The target is the putative RNA-binding protein YcfA, a member of the HicA-like mRNA interferase family, from an unclassified Kribbella. The site of interest spans arginine-rich strands, a connecting loop and part of a neighbouring helical region.

The target sequence, which may represent one domain of the protein, is: MICRLCCLVTRLTLVKAREVIRAIQRAGGTQTRQVGSHRRFRVDYTRPDGSPGIVFTTVPDHGGDIPIGTLASIEKALEPALGKGWLRG

The starting binder is an antibody Fv with these variable domains: VH: EVQLLESGPELVRLGASVKVSCKASGYYFTDYALYWVKQSHGKSLEWIGYIITFSGKASYNQKFKGKATLTVDKSSSTAFMHLNSLTSEDSAVYYCARFDRDDTSGEVEAYWGQGTSVTVSS VL: DIVMTQAAPSVPVTPGESVSISCRSSKSLLNKNGKNGLYWFLQRPGQSPQLLIYRASNRASGVPDRFSGSGSGTAFTLRISKVEAEDVGVYYCMQHYEPPRTFGGGTKLDVK

Structure prediction before any mutation:
Amino acid sequence: MICRLCCLVTRLTLVKAREVIRAIQRAGGTQTRQVGSHRRFRVDYTRPDGSPGIVFTTVPDHGGDIPIGTLASIEKALEPALGKGWLRG
Amino acid sequence: EVQLLESGPELVRLGASVKVSCKASGYYFTDYALYWVKQSHGKSLEWIGYIITFSGKASYNQKFKGKATLTVDKSSSTAFMHLNSLTSEDSAVYYCARFDRDDTSGEVEAYWGQGTSVTVSS
Amino acid sequence: DIVMTQAAPSVPVTPGESVSISCRSSKSLLNKNGKNGLYWFLQRPGQSPQLLIYRASNRASGVPDRFSGSGSGTAFTLRISKVEAEDVGVYYCMQHYEPPRTFGGGTKLDVK
């Protein structure tokens, strides 16, 4: 499966909040609540043992580029549902 | 502090129905699934099923399909279990529970309601 | 369904002694990641169950270090060192390797 952000990252382009939010939503994530510029998302999945899994992340949506460290945190938070490298490859 | 407060004891007639409630507090109700467990007197525990509180979607142990129905009311942070067509075999203590697994750290925590005794009489 | 067996329905013990409680499963609980889907609970008289051990050997938050779990695959042991009066109750093993989750029949710790 091709990473949703791979084309953007291969150019060393900074990443906007709307692009990350779109990637989360296309992957099945749903916004739960927002505090100021920070939007919280959940992704539901089924674990291999059949139990329900839920992961959360927060995306700062204040119009600027998302810092690299924040992007890494978002990717790692959702890995259990979406797989390693789902965001950046 | 996470708390799950179940409704009080029920004495119900054979063939009737009963609805047990589980009111959650101390956390965001929709962030966690809730589970239901049956314990017949002097016996081990049996898994009934769980409900995804955010969506209202439930999943059942096959043994309890048709017997139990799980629902939620998000506005009151309350989960419900409805048992129909009661028989003496339905007499038990019923627990609601929250079982957390942190998928990053692997830590597991469990929180249990105090239990609701259901007694089915003829 | 996976059958969980606790062969001893009760175990007498004197305070200060150590005790082991055994649990067997009808199927290996060891997953592809090397983790066992085996859990231990304590139910004290008149109380709800309390999680003691998750994934065979990890103590849950707030559980004293005199409780330890061991074993893998189909055979598991809960050890309680230096038993205290408050340890009285019924100990259950449970598998969460595949649905439905299933419990053992319980082992009562009879503290004398």

Binder residues are marked HC for the heavy chain or LC for the light chain, and unmarked residues belong to the target. Numbering runs sequentially along each chain and follows no antibody scheme. All structures and binding effects are computational predictions assessed at the interface, not measurements.

In the starting model, HC Asp31 forms salt bridges with target Arg33 and Arg40, and HC Phe54 lies against Thr30 and Arg42. HC Tyr35, HC Tyr50 and HC Ile52 gather around Pro52. In CDR-H3, HC Arg101 pairs with Asp49 and HC Asp103 with Arg47.

The first mutant combines HC Y35Q and LC H96R, and its predicted engagement with the target fades sharply. Before the edits, HC Tyr35 rests on Pro52 and LC His96 on Asp49. Afterwards the complex cannot be modelled reliably. Arginine might seem a natural partner for Asp49, but both edits exchange a ring for a flexible polar chain, which may cost the fit around this loop. The starting design remains the current lead.

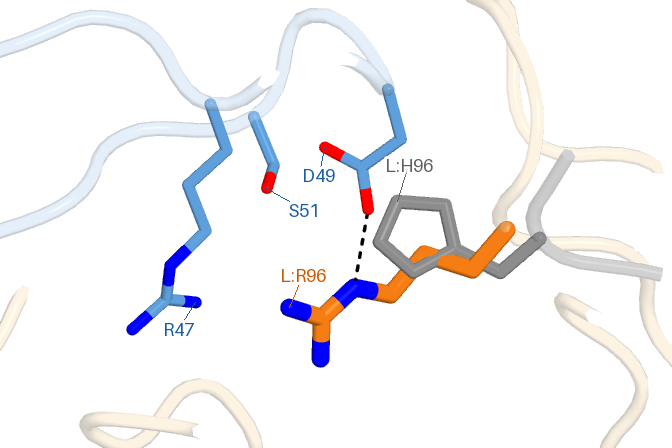
LC H96R is shown with target Arg47, Asp49 and Ser51, with the old side chain in gray, the new one in orange and target residues in blue. Throughout, dashed lines are the polar contacts of just the one model drawn; only those that persist from model to model count as bonds in the text.

There is reason to expect that HC T104R with LC R101Q makes binding stronger. HC Thr104 in CDR-H3 has no stable contact, whereas the longer arginine just reaches the helical residues Lys76, Ala77 and Pro80. In CDR-L3, LC Arg101 grazes Ser51, and glutamine gives up that contact. Either the added reach or the removal of a positive charge beside the target loop could account for the gain. This mutant becomes the current lead.

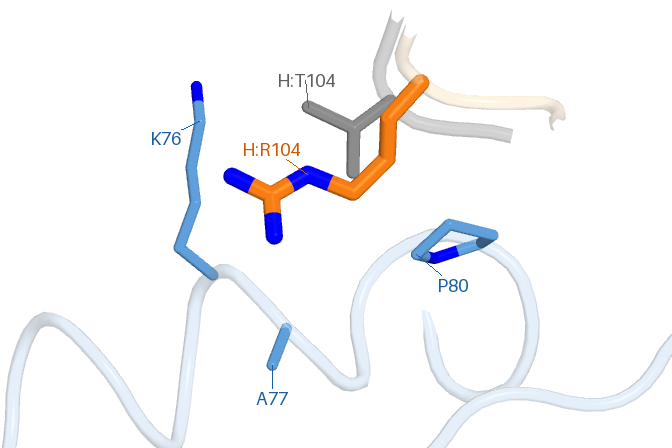
HC T104R is shown with target Lys76, Ala77 and Pro80.

For HC Y32D with HC R101K, the computed verdict is strongly destabilizing for binding. HC Arg101 lies along Arg47 despite their like charges, makes a backbone hydrogen bond with it and forms a salt bridge with Asp49. Lysine stays against Arg47 but loses both polar interactions, plausibly leaving the repulsion uncompensated. HC Asp103 also loses its packing against Pro80. HC residue 32 brushes Ile54 before and after. Neither edit is kept.

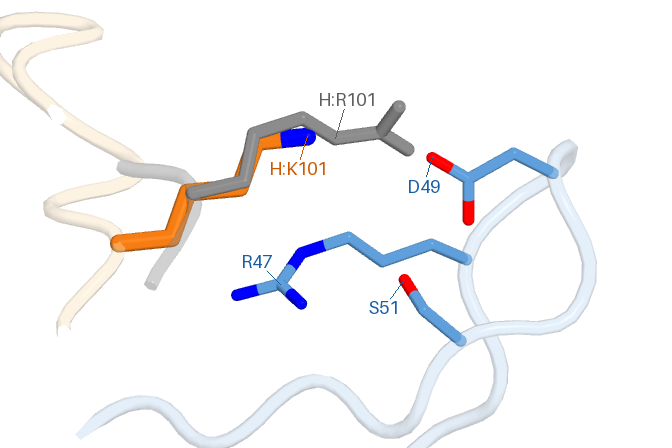
HC R101K is shown with target Arg47, Asp49 and Ser51.

With HC Y32V and HC Y35R, modelled engagement falls steeply. HC Val32 keeps the marginal contact with Ile54, but HC Arg35 only skims Ser51 and Pro52, where tyrosine sits firmly against the proline. Aromatic rings are good partners for proline, so the lost packing is a reasonable explanation. A new hydrogen bond from LC His96 to Asp49 does not make up the difference, and the current lead stands.

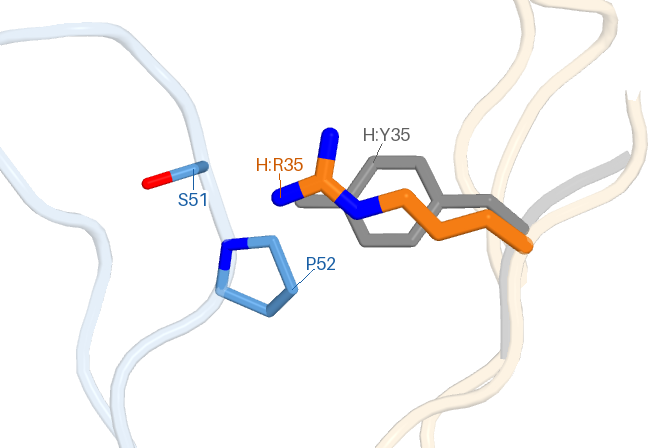
HC Y35R is shown with target Ser51 and Pro52.

Together, HC A33S, HC D103F and LC P99R are expected to make binding much weaker. In the current lead, HC Ala33 contacts Pro52, and LC Pro99 lies against Asp49 and Gly50. HC Asp103 hydrogen-bonds to Tyr45, pairs with Arg47 and rests against Pro80. Phenylalanine cannot supply those polar interactions, but the mutant has no dependable bound structure, so the loss cannot be assigned to one edit. All three are dropped.

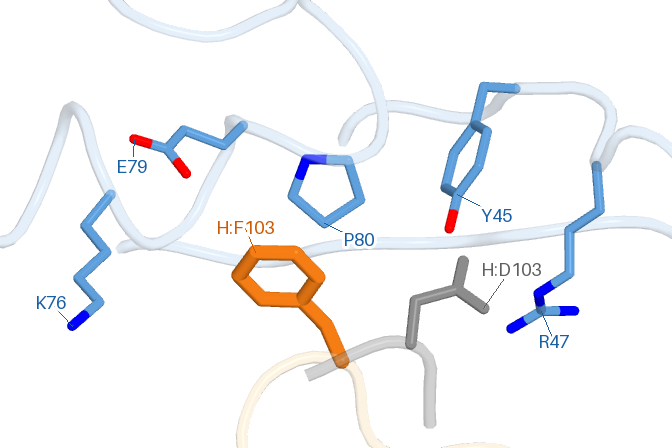
HC D103F is shown with target Tyr45, Arg47, Lys76, Glu79 and Pro80.

The pair HC Y32N and HC F54L is predicted to be strongly destabilizing for binding. HC Phe54 in CDR-H2 spreads across Thr30, Thr32 and Arg42, while leucine reaches only Arg42. This suggests that covering the strand surface takes a broad ring as well as hydrophobicity. HC Asn32 still grazes Ile54, though it may share in the loss. The current lead is unchanged.

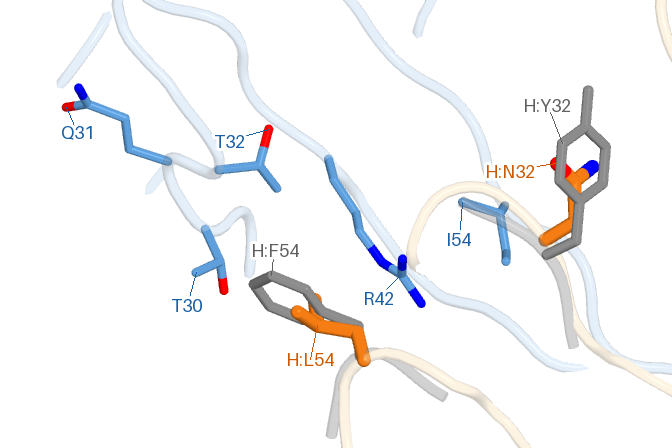
HC F54L and HC Y32N are shown with target Thr30, Gln31, Thr32, Arg42 and Ile54.

The mutant carrying HC D31Q, HC Y35R and HC F54L is predicted to engage the target far less well. The original residues contact Arg33, Arg40 and Phe56 through HC Asp31, Pro52 through HC Tyr35, and Thr30, Thr32 and Arg42 through HC Phe54. No trustworthy arrangement of the new complex emerges. Removing the acidic charge and both rings probably weakens several anchors at once, and the edits are discarded.

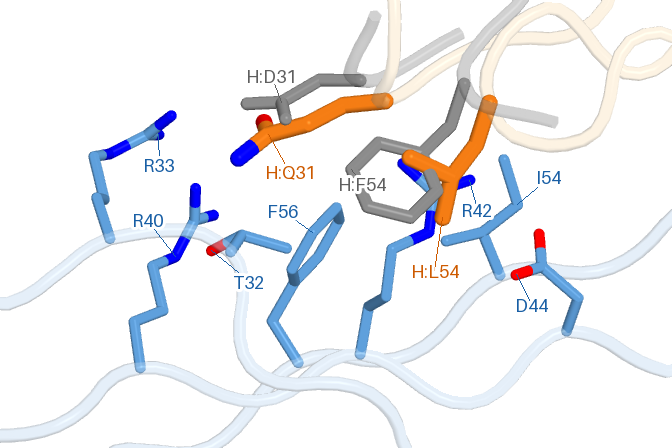
HC D31Q and HC F54L are laid onto the earlier design's pose, with target residues including Thr32, Arg33, Arg40, Arg42 and Phe56.

There is reason to expect much weaker binding from HC D31N, HC Y35H and HC R104L. Asparagine keeps the size of HC Asp31 without the charge that attracts Arg33 and Arg40. Histidine offers Pro52 a smaller, more polar ring, and leucine replaces the arginine that brushes the helical patch. The mutant cannot be placed on the target with confidence, so these remain possible causes only. The current lead is retained.

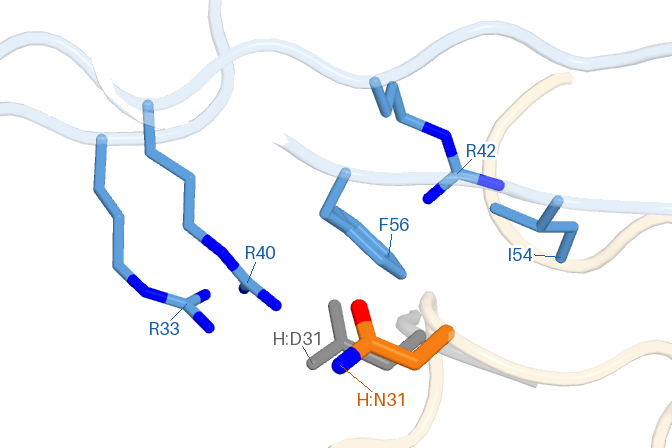
HC D31N is laid onto the earlier design's pose, with target Arg33, Arg40, Arg42, Ile54 and Phe56.

For HC Y28S with HC T30Y, the computed verdict is destabilizing for binding. Serine gives up the light contact of HC Tyr28 with Arg33, while the backbone hydrogen bond between HC residue 30 and Arg42 survives. The larger change is at the unedited HC Asp31, which loses its salt bridges with Arg33 and Arg40 and its contact with Phe56. The edits thus appear to act by disturbing a neighbour in CDR-H1, and they are not kept.

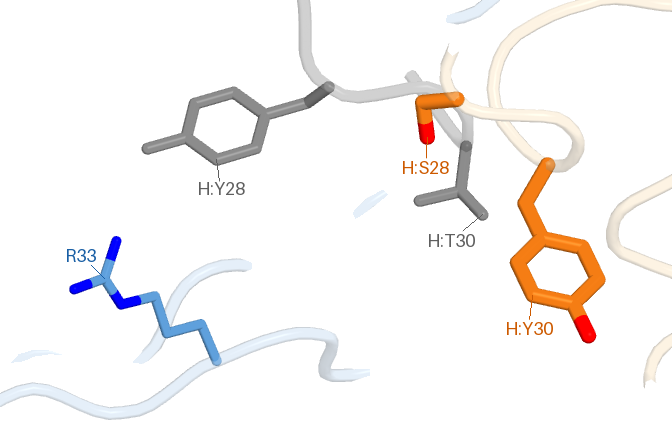
HC T30Y and HC Y28S are shown with target Arg33.

With HC A58T and HC S105T, predicted engagement intensifies. Neither position, in CDR-H2 and CDR-H3 respectively, makes a lasting target contact before or after. HC Arg104, however, now settles against Pro80. A β-branched threonine may restrict the local loop conformation, although the contacts do not establish a cause. Both edits enter the current lead.

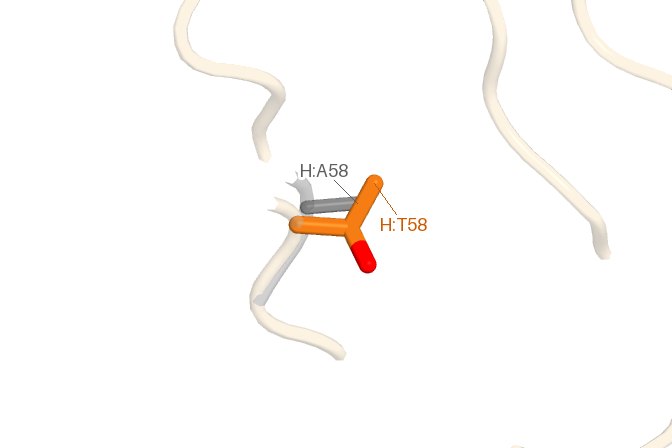
HC A58T is shown, with no target residue close enough to be drawn.

HC Y50R with HC D103V is expected to make binding far weaker. HC Tyr50 both leans on Pro52 and hydrogen-bonds to the Gly50 backbone, a geometry that arginine is unlikely to reproduce. Valine cannot replace the polar links from HC Asp103 to Tyr45 and Arg47. The mutant's binding mode is too uncertain to describe, and either edit could be responsible. Neither is carried forward.

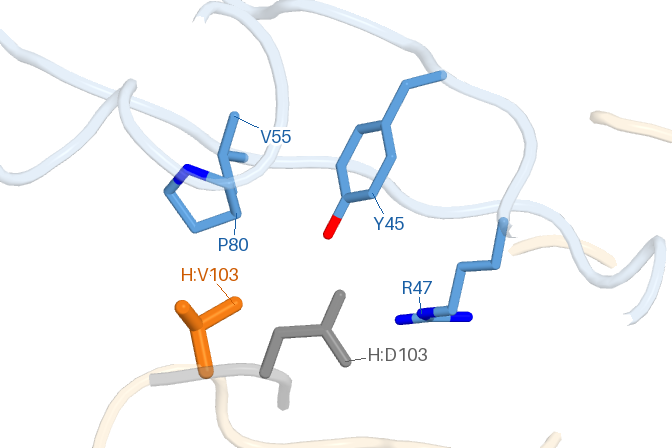
HC D103V is laid onto the earlier design's pose, with target Tyr45, Arg47, Val55 and Pro80.

The combination of HC Y28W and HC D103E is computed to be roughly neutral for binding. Tryptophan lies against Arg33 as tyrosine does. Glutamate preserves the Tyr45 hydrogen bond, the Arg47 salt bridge and the Pro80 contact, and it also reaches Val55. In exchange, HC Arg101 loses its backbone hydrogen bond with Arg47, and packing is lost between HC Arg104 and Pro80 and between LC Pro99 and Asp49. Gains and losses may cancel, and the current lead stays.

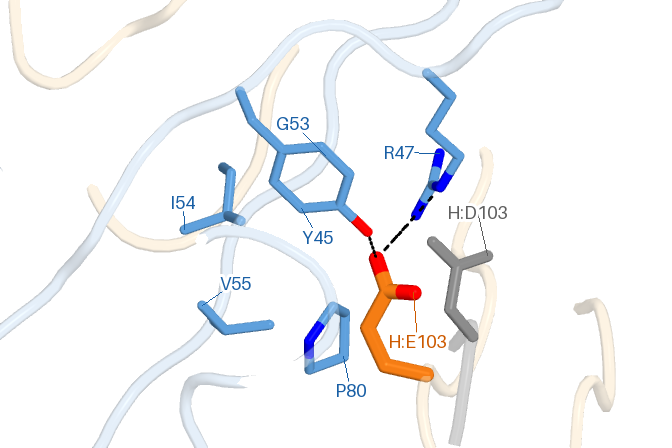
HC D103E is shown with target residues including Tyr45, Arg47, Val55 and Pro80.

In the mutant with HC D31E and HC I52L, modelled engagement fades. Glutamate retains the contacts with Arg33, Arg40 and Phe56, and leucine still meets Pro52, but HC Phe54 loses its contact with Thr32. A longer acid or altered branching may shift the local fit even though the chemistry is conserved. The edits are set aside.

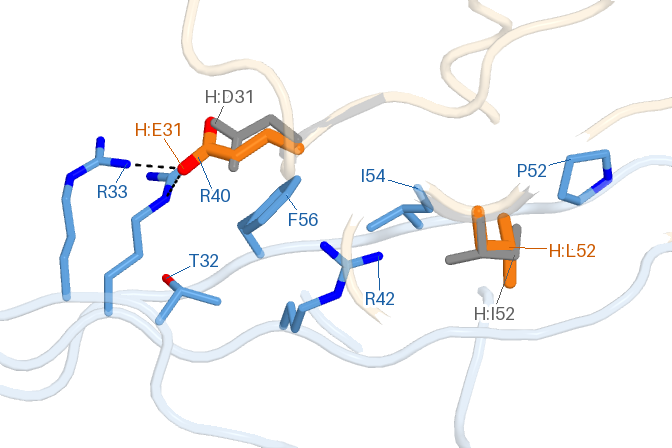
HC D31E and HC I52L are shown with target residues including Thr32, Arg33, Arg40, Pro52 and Phe56.

There is reason to expect that HC Y32Q with HC F54P makes binding much weaker. Beforehand, HC Tyr32 only skims Ile54, whereas HC Phe54 covers Thr30, Thr32 and Arg42. No reliable complex is obtained afterwards. Proline removes the aromatic surface and constrains the CDR-H2 backbone, which makes it a plausible but unisolated cause. The current lead holds.

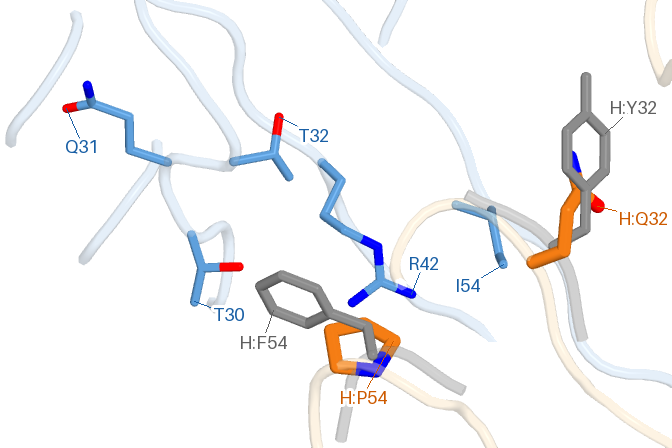
HC F54P and HC Y32Q are shown with target Thr30, Gln31, Thr32, Arg42 and Ile54.

For HC E109K with LC Y97R, the predicted verdict is about neutral for binding. HC residue 109 in CDR-H3 has no persistent target contact with either charge. LC Arg97 in CDR-L3 brushes Asp49 as tyrosine does, without forming a salt bridge. HC Arg104 loses its packing against Pro80, which suggests that this contact is not decisive alone. The edits are not adopted.

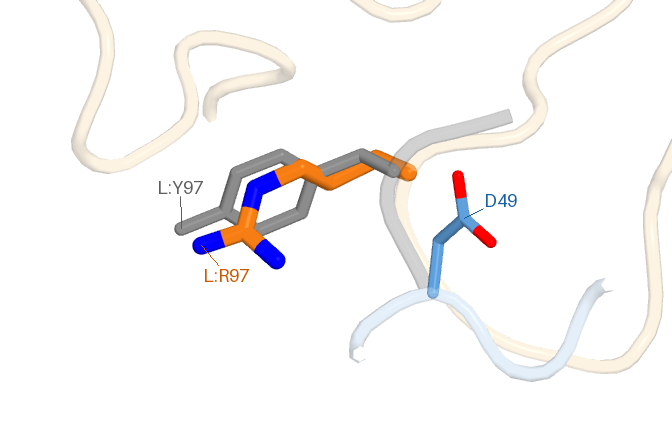
LC Y97R is shown with target Asp49.

With HC Y32H, LC A60Y and LC Y97L, engagement is predicted to intensify. HC His32 keeps the light contact with Ile54, and LC residue 60 in CDR-L2 has no stable contact in either form. LC Leu97 grazes Pro48 as well as Asp49. Nearby, LC His96 stops packing against Asp49, while LC Gln101 gains a hydrogen bond to the Asp49 backbone. A better fit of CDR-L3 to the target loop may explain the gain, but no single edit can be credited. This mutant becomes the current lead.

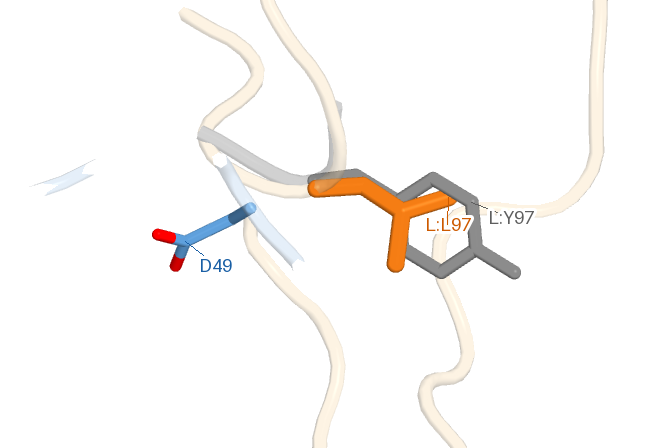
LC Y97L is shown with target Asp49.

That lead is the best design overall. It carries HC Y32H, HC A58T, HC T104R, HC S105T, LC A60Y, LC Y97L and LC R101Q. It is predicted to bind far better than the starting design, and its interface is modelled with confidence.

Its sequence is: VH: EVQLLESGPELVRLGASVKVSCKASGYYFTDHALYWVKQSHGKSLEWIGYIITFSGKTSYNQKFKGKATLTVDKSSSTAFMHLNSLTSEDSAVYYCARFDRDDRTGEVEAYWGQGTSVTVSS VL: DIVMTQAAPSVPVTPGESVSISCRSSKSLLNKNGKNGLYWFLQRPGQSPQLLIYRASNRYSGVPDRFSGSGSGTAFTLRISKVEAEDVGVYYCMQHLEPPQTFGGGTKLDVK

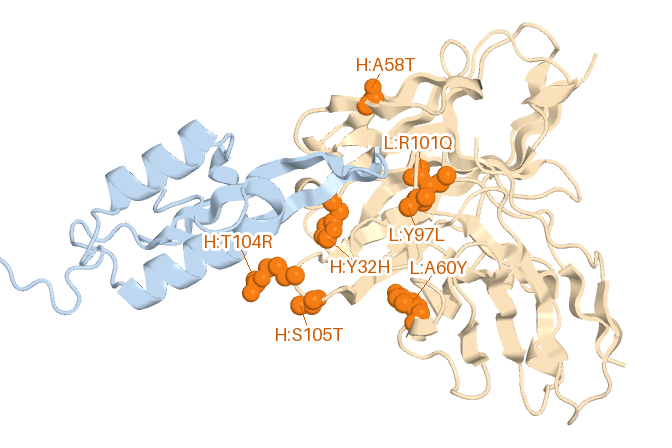
The whole final complex is shown with the target in pale blue, the binder in pale orange and the side chains that differ from the start as orange spheres.

The predictions favor a binder that meets this target's arginines with acids and its exposed proline and strand surface with rings. HC Asp31 serves Arg33 and Arg40, and an acid at HC position 103 serves Tyr45 and Arg47, where glutamate appears tolerated. HC Tyr35 and HC Tyr50 surround Pro52 together with HC Ala33 and HC Ile52. HC Phe54 covers Thr30, Thr32 and Arg42, and an aromatic residue at HC position 28 lies against Arg33. Asp49 is held by a salt bridge from HC Arg101, packing from LC Pro99 and a hydrogen bond to its backbone from LC Gln101.

The predicted gains come from edits at the rim of this core or outside the contact surface. Since every mutant combines edits, preferences at single positions remain inferences. With that limit, the predictions argue against neutralizing the acids, replacing the core aromatic residues, substituting lysine for HC Arg101, disturbing the placement of HC Asp31 or introducing arginines around the target segment from Asp49 to Pro52.